Side chains at the interface of a minibinder and a DUF4287 protein

A tyrosine at the end of a short cysteine, serine and threonine run is the landmark of this site on the target, a bacterial DUF4287 domain-containing protein. Its loop offers hydroxyl and backbone groups for hydrogen bonding, while other parts of the site present lysines and arginines, an acidic loop and a helical surface. The binder is a 94-residue minibinder. All structures and binding effects described here are model predictions, and experiments might show something different.

Target sequence: MRAIADNLQKKTGKSLAEWIALVEAEAPATEKERMAWLKAEHQLGRDTAMTILEFAKGEQEYDPEAMVAAMYDGPKAALVPIYERLMELALALGEDVKAAPCSTYVPLMRRRQFAVIKPTTRTRIDLGLALGDQEASGRLAIAKNVGSARITHCVGISRLDDIDETVSRWLKEAYEQDA

Starting binder sequence: SSGIKYTVQLQVNEEGGTVDLSVFREDLETGEEMDLEAFFPASQPELSEGDLYAAIGREPPEQREPFREFLENNEIVFELDEDGNAVDARIRPK

Predicted structure:
């Protein structure tokens, strides 16, 4: 499958992305009709048409390292050391910690989300935390639009020195609430 | 209502000129959570269903089928301000 996809531009004159866009814009409703349409209207062989339709289902290789790299590419690159330190602290909490990078943030979970790392501005990472009913105090604010409803609090981090024992304690508390 | 809860958030990212849509899926029986994220330029008033399916394809493989099922049964409705910019989103059953 992958080797066929890599050769698609050479064989057909369109990239995989161009074929997917064409399918989304013009293809018939059913998979059977889509196969016939690609073969008849676009002169594709069966294996090539099958490859296009498989990828048009939206399945792409998930590469979490590439997603994080893209998230911090350009104006937010200065935040990378902060991100790396926060990830180090979170992963050290337990072997059950999972990260599932999205396009603009990284949720951290055991069973449920207990934290979120989001490069909200060029100069600030917001660390979202599942801390339940705790009152806002000092650097710990009530979260809004940082993650799922369980992410109740947020702390802004602009420098490595902002990651102190208090931040480590809050992260551990959030982790332990999902025990 | 089979013990799955969906919520949606929309956030405008002033520095990047983008709008972030997140759909949060919670299994109320197990407590497991999944996030679907799609973002778009602030100049674009909404996401198409095609944009949402493409966003699902960029998520971890185990999340794809649950969110495809979500989109088979629901749509996202964007609310615009007077300038045509998205300011909120909500879920509407099909």
């Amino acid at each position: 499958m992958r080797a066929i996809a890599d050769n698609l531009q050479k064989k057909t004159g369109k990239s995989l992305a161009e074929w997917i866009a064409l399918v989304e814009a013009e293809a018939p409703a059913t998979e059977k009709e889509r196969m016939a349409w690609l073969k008849a209207e676009h002169q594709l062989g069966r294996d090539t048409a099958m490859t296009i339709l498989e990828f048009a289902k939206g399945e792409q290789e998930y590469d979490p390292e590439a997603m994080v790299a893209a998230m911090y590419d350009g104006p937010k690159a200065a935040l990378v050391p902060i991100y790396e330190r926060l990830m180090e602290l979170a992963l050290a909490l337990g072997e059950d910690v999972k990260a599932a990078p999205c396009s603009t943030y990284v949720p951290l979970m055991r069973r449920r989300q207990f934290a979120v790392i989001k490069p909200t501005t060029r100069t600030r990472i917001d660390l979202g935390l599942a801390l339940g009913d705790q009152e806002a105090s000092g650097r710990l604010a009530i979260a809004k639009n940082v993650g799922s409803a369980r992410i109740t609090h947020c702390v802004g981090i602009s420098r490595l020195d902002d990651i102190d024992e208090t931040v480590s304690r809050w992260l551990k508390e959030a982790y332990e609430q999902d025990a | 209502s089979s013990g799955i809860k969906y919520t949606v958030q929309l956030q405008v990212n002033e520095e990047g000129g983008t709008v972030d849509l997140s759909v949060f899926r919670e299994d109320l029986e197990t407590g497991e959570e999944m996030d679907l994220e799609a973002f778009f330029p602030a100049s674009q008033p909404e996401l198409s269903e095609g944009d949402l399916y493409a966003a699902i394809g960029r998520e971890p493989p185990e999340q794809r089928e649950p969110f495809r099922e979500f989109l088979e049964n629901n749509e996202i409705v964007f609310e615009l301000d007077e300038d045509g910019n998205a300011v909120d989103a909500r879920i509407r059953p099909k």

The tyrosine is target Y105. In the starting design, binder D35 and E37 meet its loop from strand 3, binder D20 and E33 form salt bridges with target K118 and R150, and binder R64 and R68 reach target E59 from helix 2. Each variant makes one swap in the binder and is compared with the working design, meaning the best design up to that point.

D51A, in helix 1, gives a predicted gain. The aspartate has no steady partner, and the alanine only grazes target T51. The binder shifts, bringing its P41 against target D47 and its R58 to target E54 and S103, while its P61 leaves target Y62. Removing a negative charge near the target's acidic D47 and E54 may let the helix settle more comfortably. A51 is carried forward.

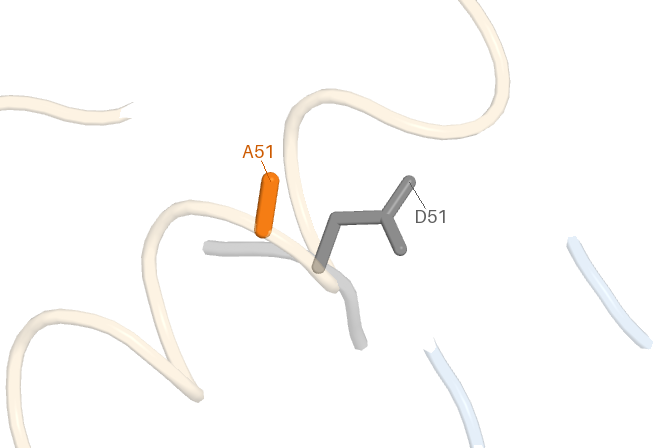
D51A, with the old binder laid onto the new pose and no target residue near enough to draw; close-ups show the old side chain in gray, the new one in orange and target residues in blue. Here and below, any dashes link polar atoms that lie close in one sampled model; the text counts only contacts that most of the models share.

G57H, also in helix 1, is predicted to diminish binding. The glycine makes a backbone-to-backbone hydrogen bond with target Q60. With histidine, the binder cannot be placed reliably on the target, so there are no new contacts from which to read a cause. G57 stays.

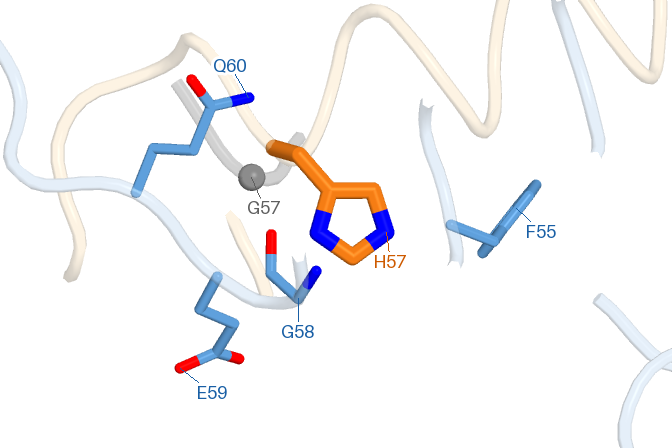
G57H beside target F55, G58, E59 and Q60.

E59S, in the binder loop after helix 1, brings a large predicted gain. Glutamate and serine both just brush target Y62, so direct contact explains little. Elsewhere, binder E33 gains a backbone hydrogen bond with target R111 and binder E37 packs against target S103, while the links from binder D20 to target K118 and binder R58 to target S103 disappear. One plausible reading is less repulsion from the target's acidic loop, which carries its own E59 and E61. S59 joins A51 in the working design.

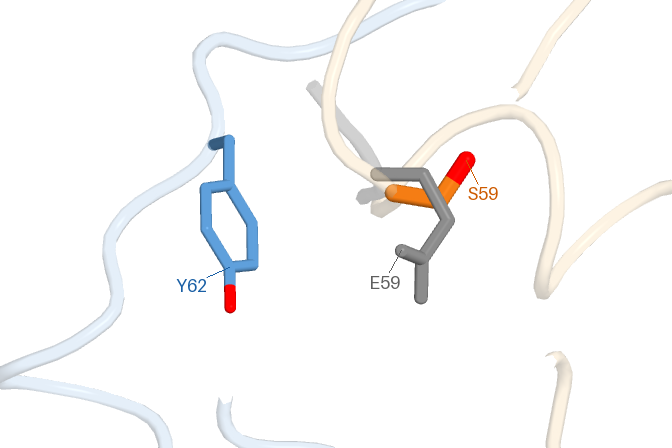
E59S with target Y62.

E37S, in strand 3, produces a large predicted loss. The glutamate lies along target C102 through Y105, hydrogen bonding to the backbone of target S103 and T104 and to the T104 side chain. In this variant the serine holds nothing steadily, the binder moves, and its F39 comes off target S103. New contacts from binder E14 to target T120 and R124 apparently cannot make up for releasing the loop. The swap is not kept.

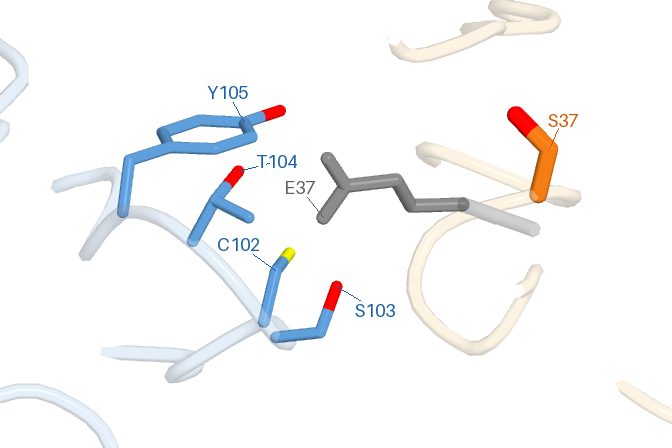
E37S beside target C102, S103, T104 and Y105.

A predicted loss follows P60M, in the loop before helix 2. Proline rests against target Y62, and methionine keeps that contact while also reaching target A100. More contact is not necessarily better: proline restricts the backbone, and that stiffness may be worth more than the added reach. P60 remains.

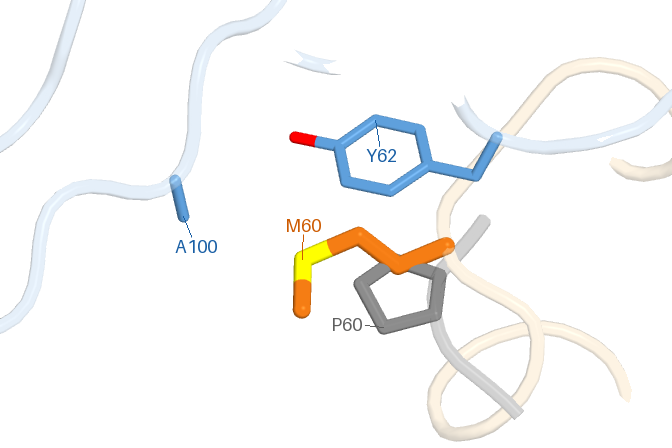
P60M with target Y62 and A100.

T30W, in the loop between strands 2 and 3, is predicted to diminish binding. Both residues hydrogen bond to target R111 through their own backbone, so the indole adds no contact. Binder D20 regains target K118 and binder E72 reaches target M1, but binder P41 and E46 lose their links to target D47 and K11. The cost may lie in these distant changes, and the threonine is retained.

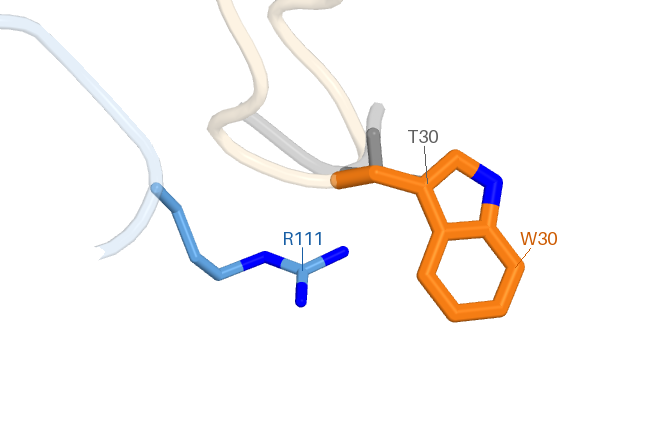
T30W near target R111, with the old binder laid onto the new pose.

With P60Y, the predicted loss is large. The proline's packing against target Y62 gives way to a complex with no dependable arrangement. Since methionine also fares poorly, this position seems to prefer proline's compact shape or constrained backbone, and the working design keeps it.

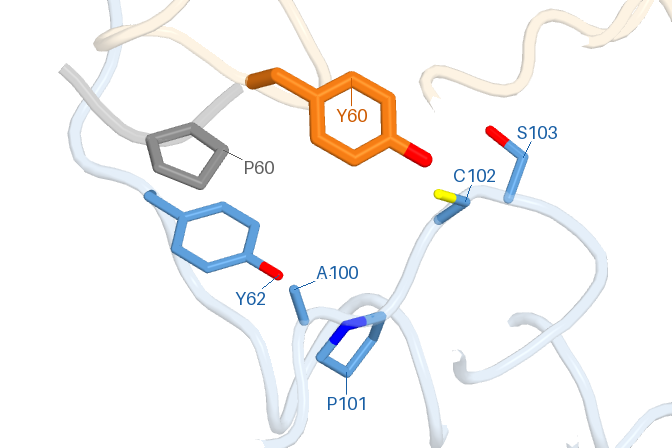
P60Y laid onto the earlier design's pose, with target Y62, A100, P101, C102 and S103.

G31L, at the start of strand 3, comes out as a predicted loss. Leucine, like glycine, only skims target R111 and R112. The binder repositions, gaining contact between its E32 and target R111 but losing contacts with target Q113, D47 and K11. A hydrophobic side chain probably has little to gain beside these arginines, and glycine may better suit the turn into the strand. G31 stays.

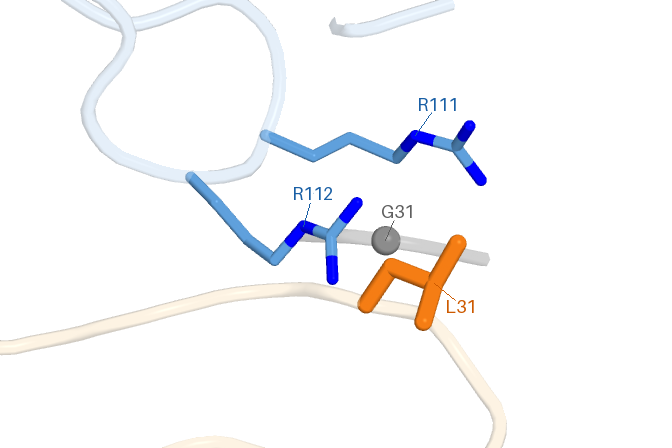
G31L beside target R111 and R112.

R64K, in helix 2, leaves predicted binding about the same. Lysine preserves the salt bridge with target E59 and the hydrogen bond to the backbone of target Q60, though it loses arginine's packing against that glutamate. A long, positively charged side chain appears sufficient. With no advantage to the swap, R64 remains.

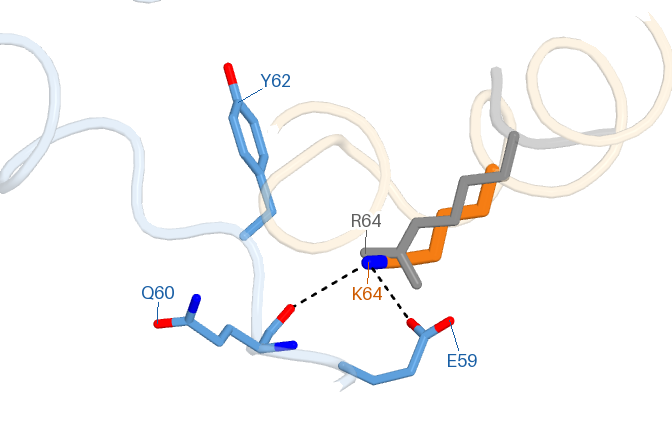
R64K with target E59, Q60 and Y62.

D35H, in strand 3, is predicted to diminish binding sharply. Aspartate hydrogen bonds to both target Y105 and Q113. Histidine keeps the bond to Y105 and touches target C102, but it loses Q113, and binder E33 also stops packing against that glutamine. The small carboxylate likely bridges the two target side chains in a way the ring cannot. D35 is retained.

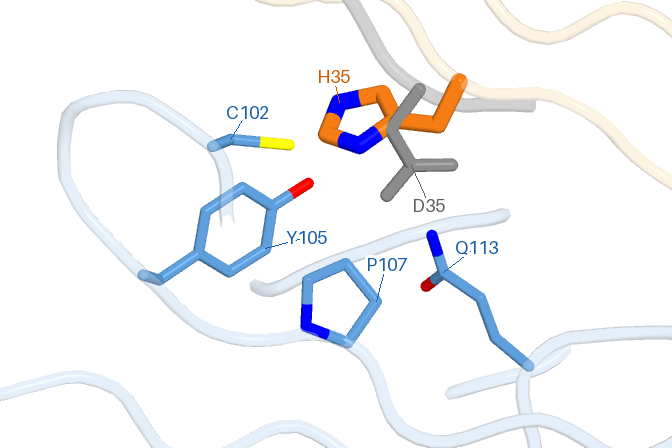
D35H among target C102, Y105, P107 and Q113.

E37L yields a predicted loss. Leucine's side chain cannot reproduce the glutamate's hydrogen bonds to target S103 and T104, and it finds no lasting contact of its own. As the binder shifts, its D20 gains target T104 and K118, but its D35 loses the bond to target Q113. This loop seems to need a polar partner, and leucine is set aside.

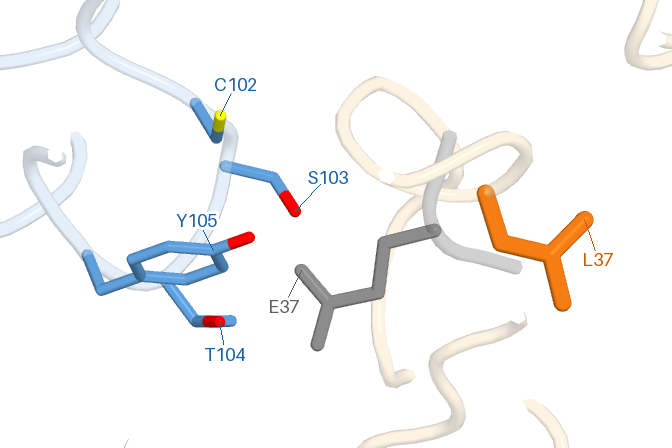
E37L with the target loop from C102 to Y105.

G57M makes little difference to predicted binding. The backbone hydrogen bond with target Q60 survives, and methionine adds packing against target F55, G58 and E59. There is evidently room for a flexible side chain, so bulk alone does not explain the histidine result. The extra packing brings no clear benefit, and G57 stays.

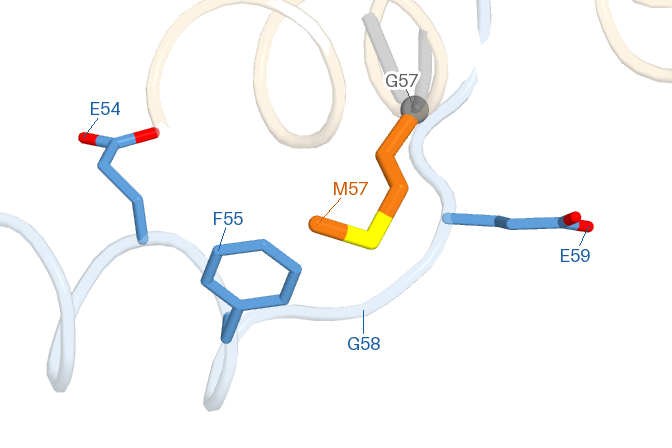
G57M beside target E54, F55, G58 and E59.

For E37T, the prediction is a loss. Threonine has a hydroxyl, yet it keeps none of the glutamate's steady contacts with target C102 through Y105. The binder moves, and its E33 gives up contacts with target R111, R112 and Q113. Polarity seems useful only when the group is positioned to bond with the loop. The working design is unchanged.

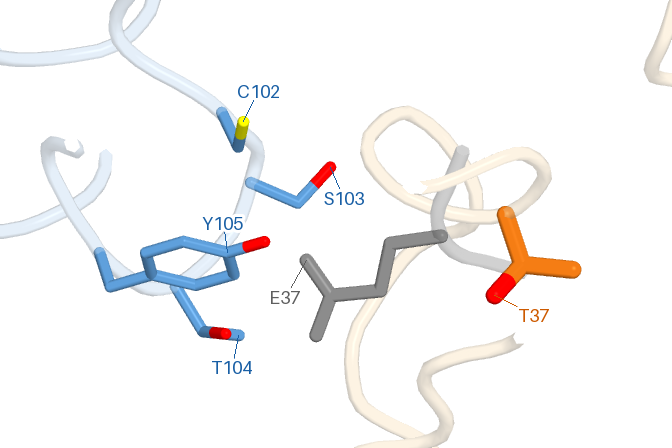
E37T with target C102, S103, T104 and Y105.

F39K, further along strand 3, is predicted to boost binding. Phenylalanine lies against target S103 and T104, whereas lysine has no steady partner, so the local contacts do not explain the result. Binder Q44 gains a hydrogen bond to target T48 and binder L80 packs against target I4, while binder Q11 loses its bond to target K118. Removing a bulky ring from a polar loop may let the wider interface seat better. The working design now carries A51, S59 and K39.

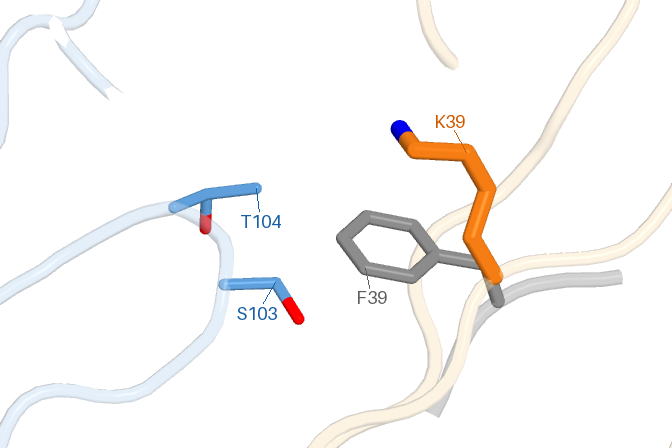
F39K beside target S103 and T104.

Predicted binding is essentially level after V77F, in strand 4. Valine packs against target I4, and the larger phenylalanine loses that contact. In the shifted complex, binder S48, E49 and G50 hydrogen bond to target D47, while binder E33 loses its salt bridge with target R150 and binder Q44 its bond to target T48. These changes may roughly cancel, and V77 is kept.

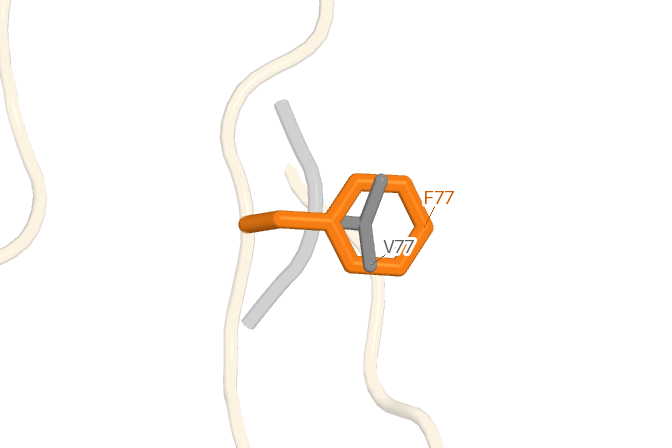
V77F, with the old binder laid onto the new pose and no target residue close enough to show.

E26D, in strand 2, gives a predicted loss. Glutamate makes only glancing contact with target R112 and R150, while the shorter aspartate forms a salt bridge with R150. The contacts do not account for the outcome, although aspartate's generally poorer fit in strands could contribute. E26 stays.

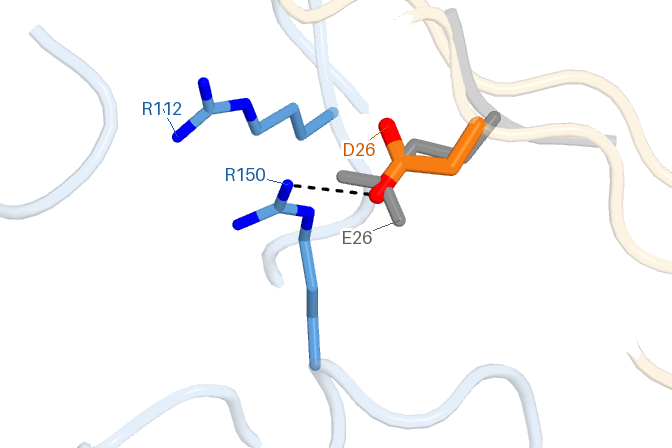
E26D with target R112 and R150.

E37S, now made in the working design that carries K39, is predicted to boost binding. Serine gives up the glutamate's packing but keeps its hydrogen bonds to the backbone of target S103 and T104 and to the T104 side chain, and it adds a bond from its own backbone to S103. Binder D20 also packs against target T104, although binder E33 lets go of target R111 and R112. The same swap gives a large predicted loss when F39 is present, and position 39 is the only difference between the two backgrounds. Perhaps the ring keeps a short side chain from reaching the loop, while flexible lysine lets it approach. S37 is carried forward.

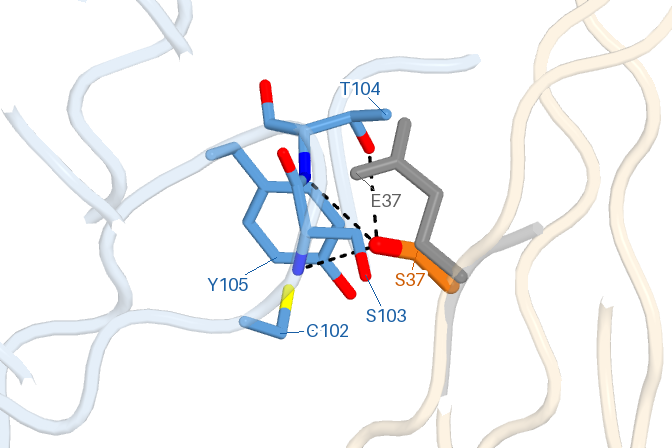
E37S in the K39 background, with target C102, S103, T104 and Y105.

A54R, in helix 1, results in a predicted loss. Alanine sits against target E54 and F55. Arginine keeps the E54 contact and hydrogen bonds to target T51, but leaves F55. Binder Y53 gains target M1 and I4, while binder P41, Q44 and P45 lose target D47, T48 and A5. The long side chain probably disturbs a close fit that a methyl group allows, and A54 remains.

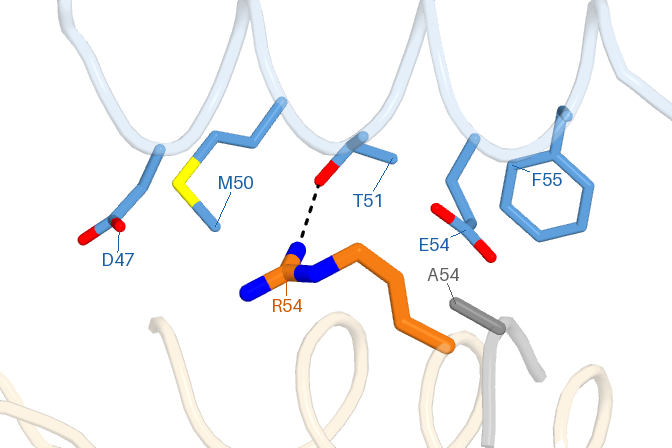
A54R among target D47, M50, T51, E54 and F55.

The best design overall combines D51A, E59S, F39K and E37S. It shows a large predicted gain over the start, and its interface is modelled with confidence.

Final binder sequence: SSGIKYTVQLQVNEEGGTVDLSVFREDLETGEEMDLSAKFPASQPELSEGALYAAIGRSPPEQREPFREFLENNEIVFELDEDGNAVDARIRPK

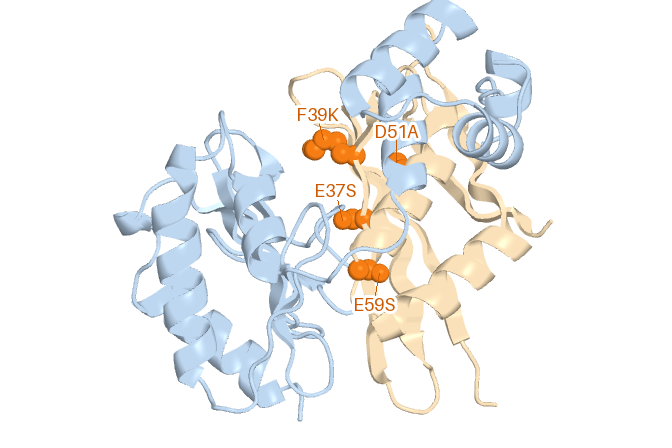
The whole final complex, with the target in pale blue, the binder in pale orange and the side chains that differ from the start as orange spheres.

Against this target, the predictions favor a polar strand 3 that hydrogen bonds to the tyrosine's loop. Binder position 35 does better with an aspartate joining target Y105 and Q113 than with histidine. Binder positions 37 and 39 are best chosen together: with F39, glutamate outperforms serine, leucine and threonine, but the strongest predicted pairing is S37 with K39. Around this core, binder E15, D20 and E33 pair with target R122, K118 and R150, and strand 4 makes backbone bonds with target A3 and A5, though no swap tests those contacts directly.

Toward the target's acidic helix and loop, the predictions favor small, uncharged side chains at binder positions 51, 54 and 59, proline at 60 against target Y62, and arginine or lysine at 64 facing target E59. They argue against acids at binder positions 51 and 59, aspartate at 26, histidine at 57, and bulky replacements at 30, 31, 54 and 60, even where the new side chain adds a contact.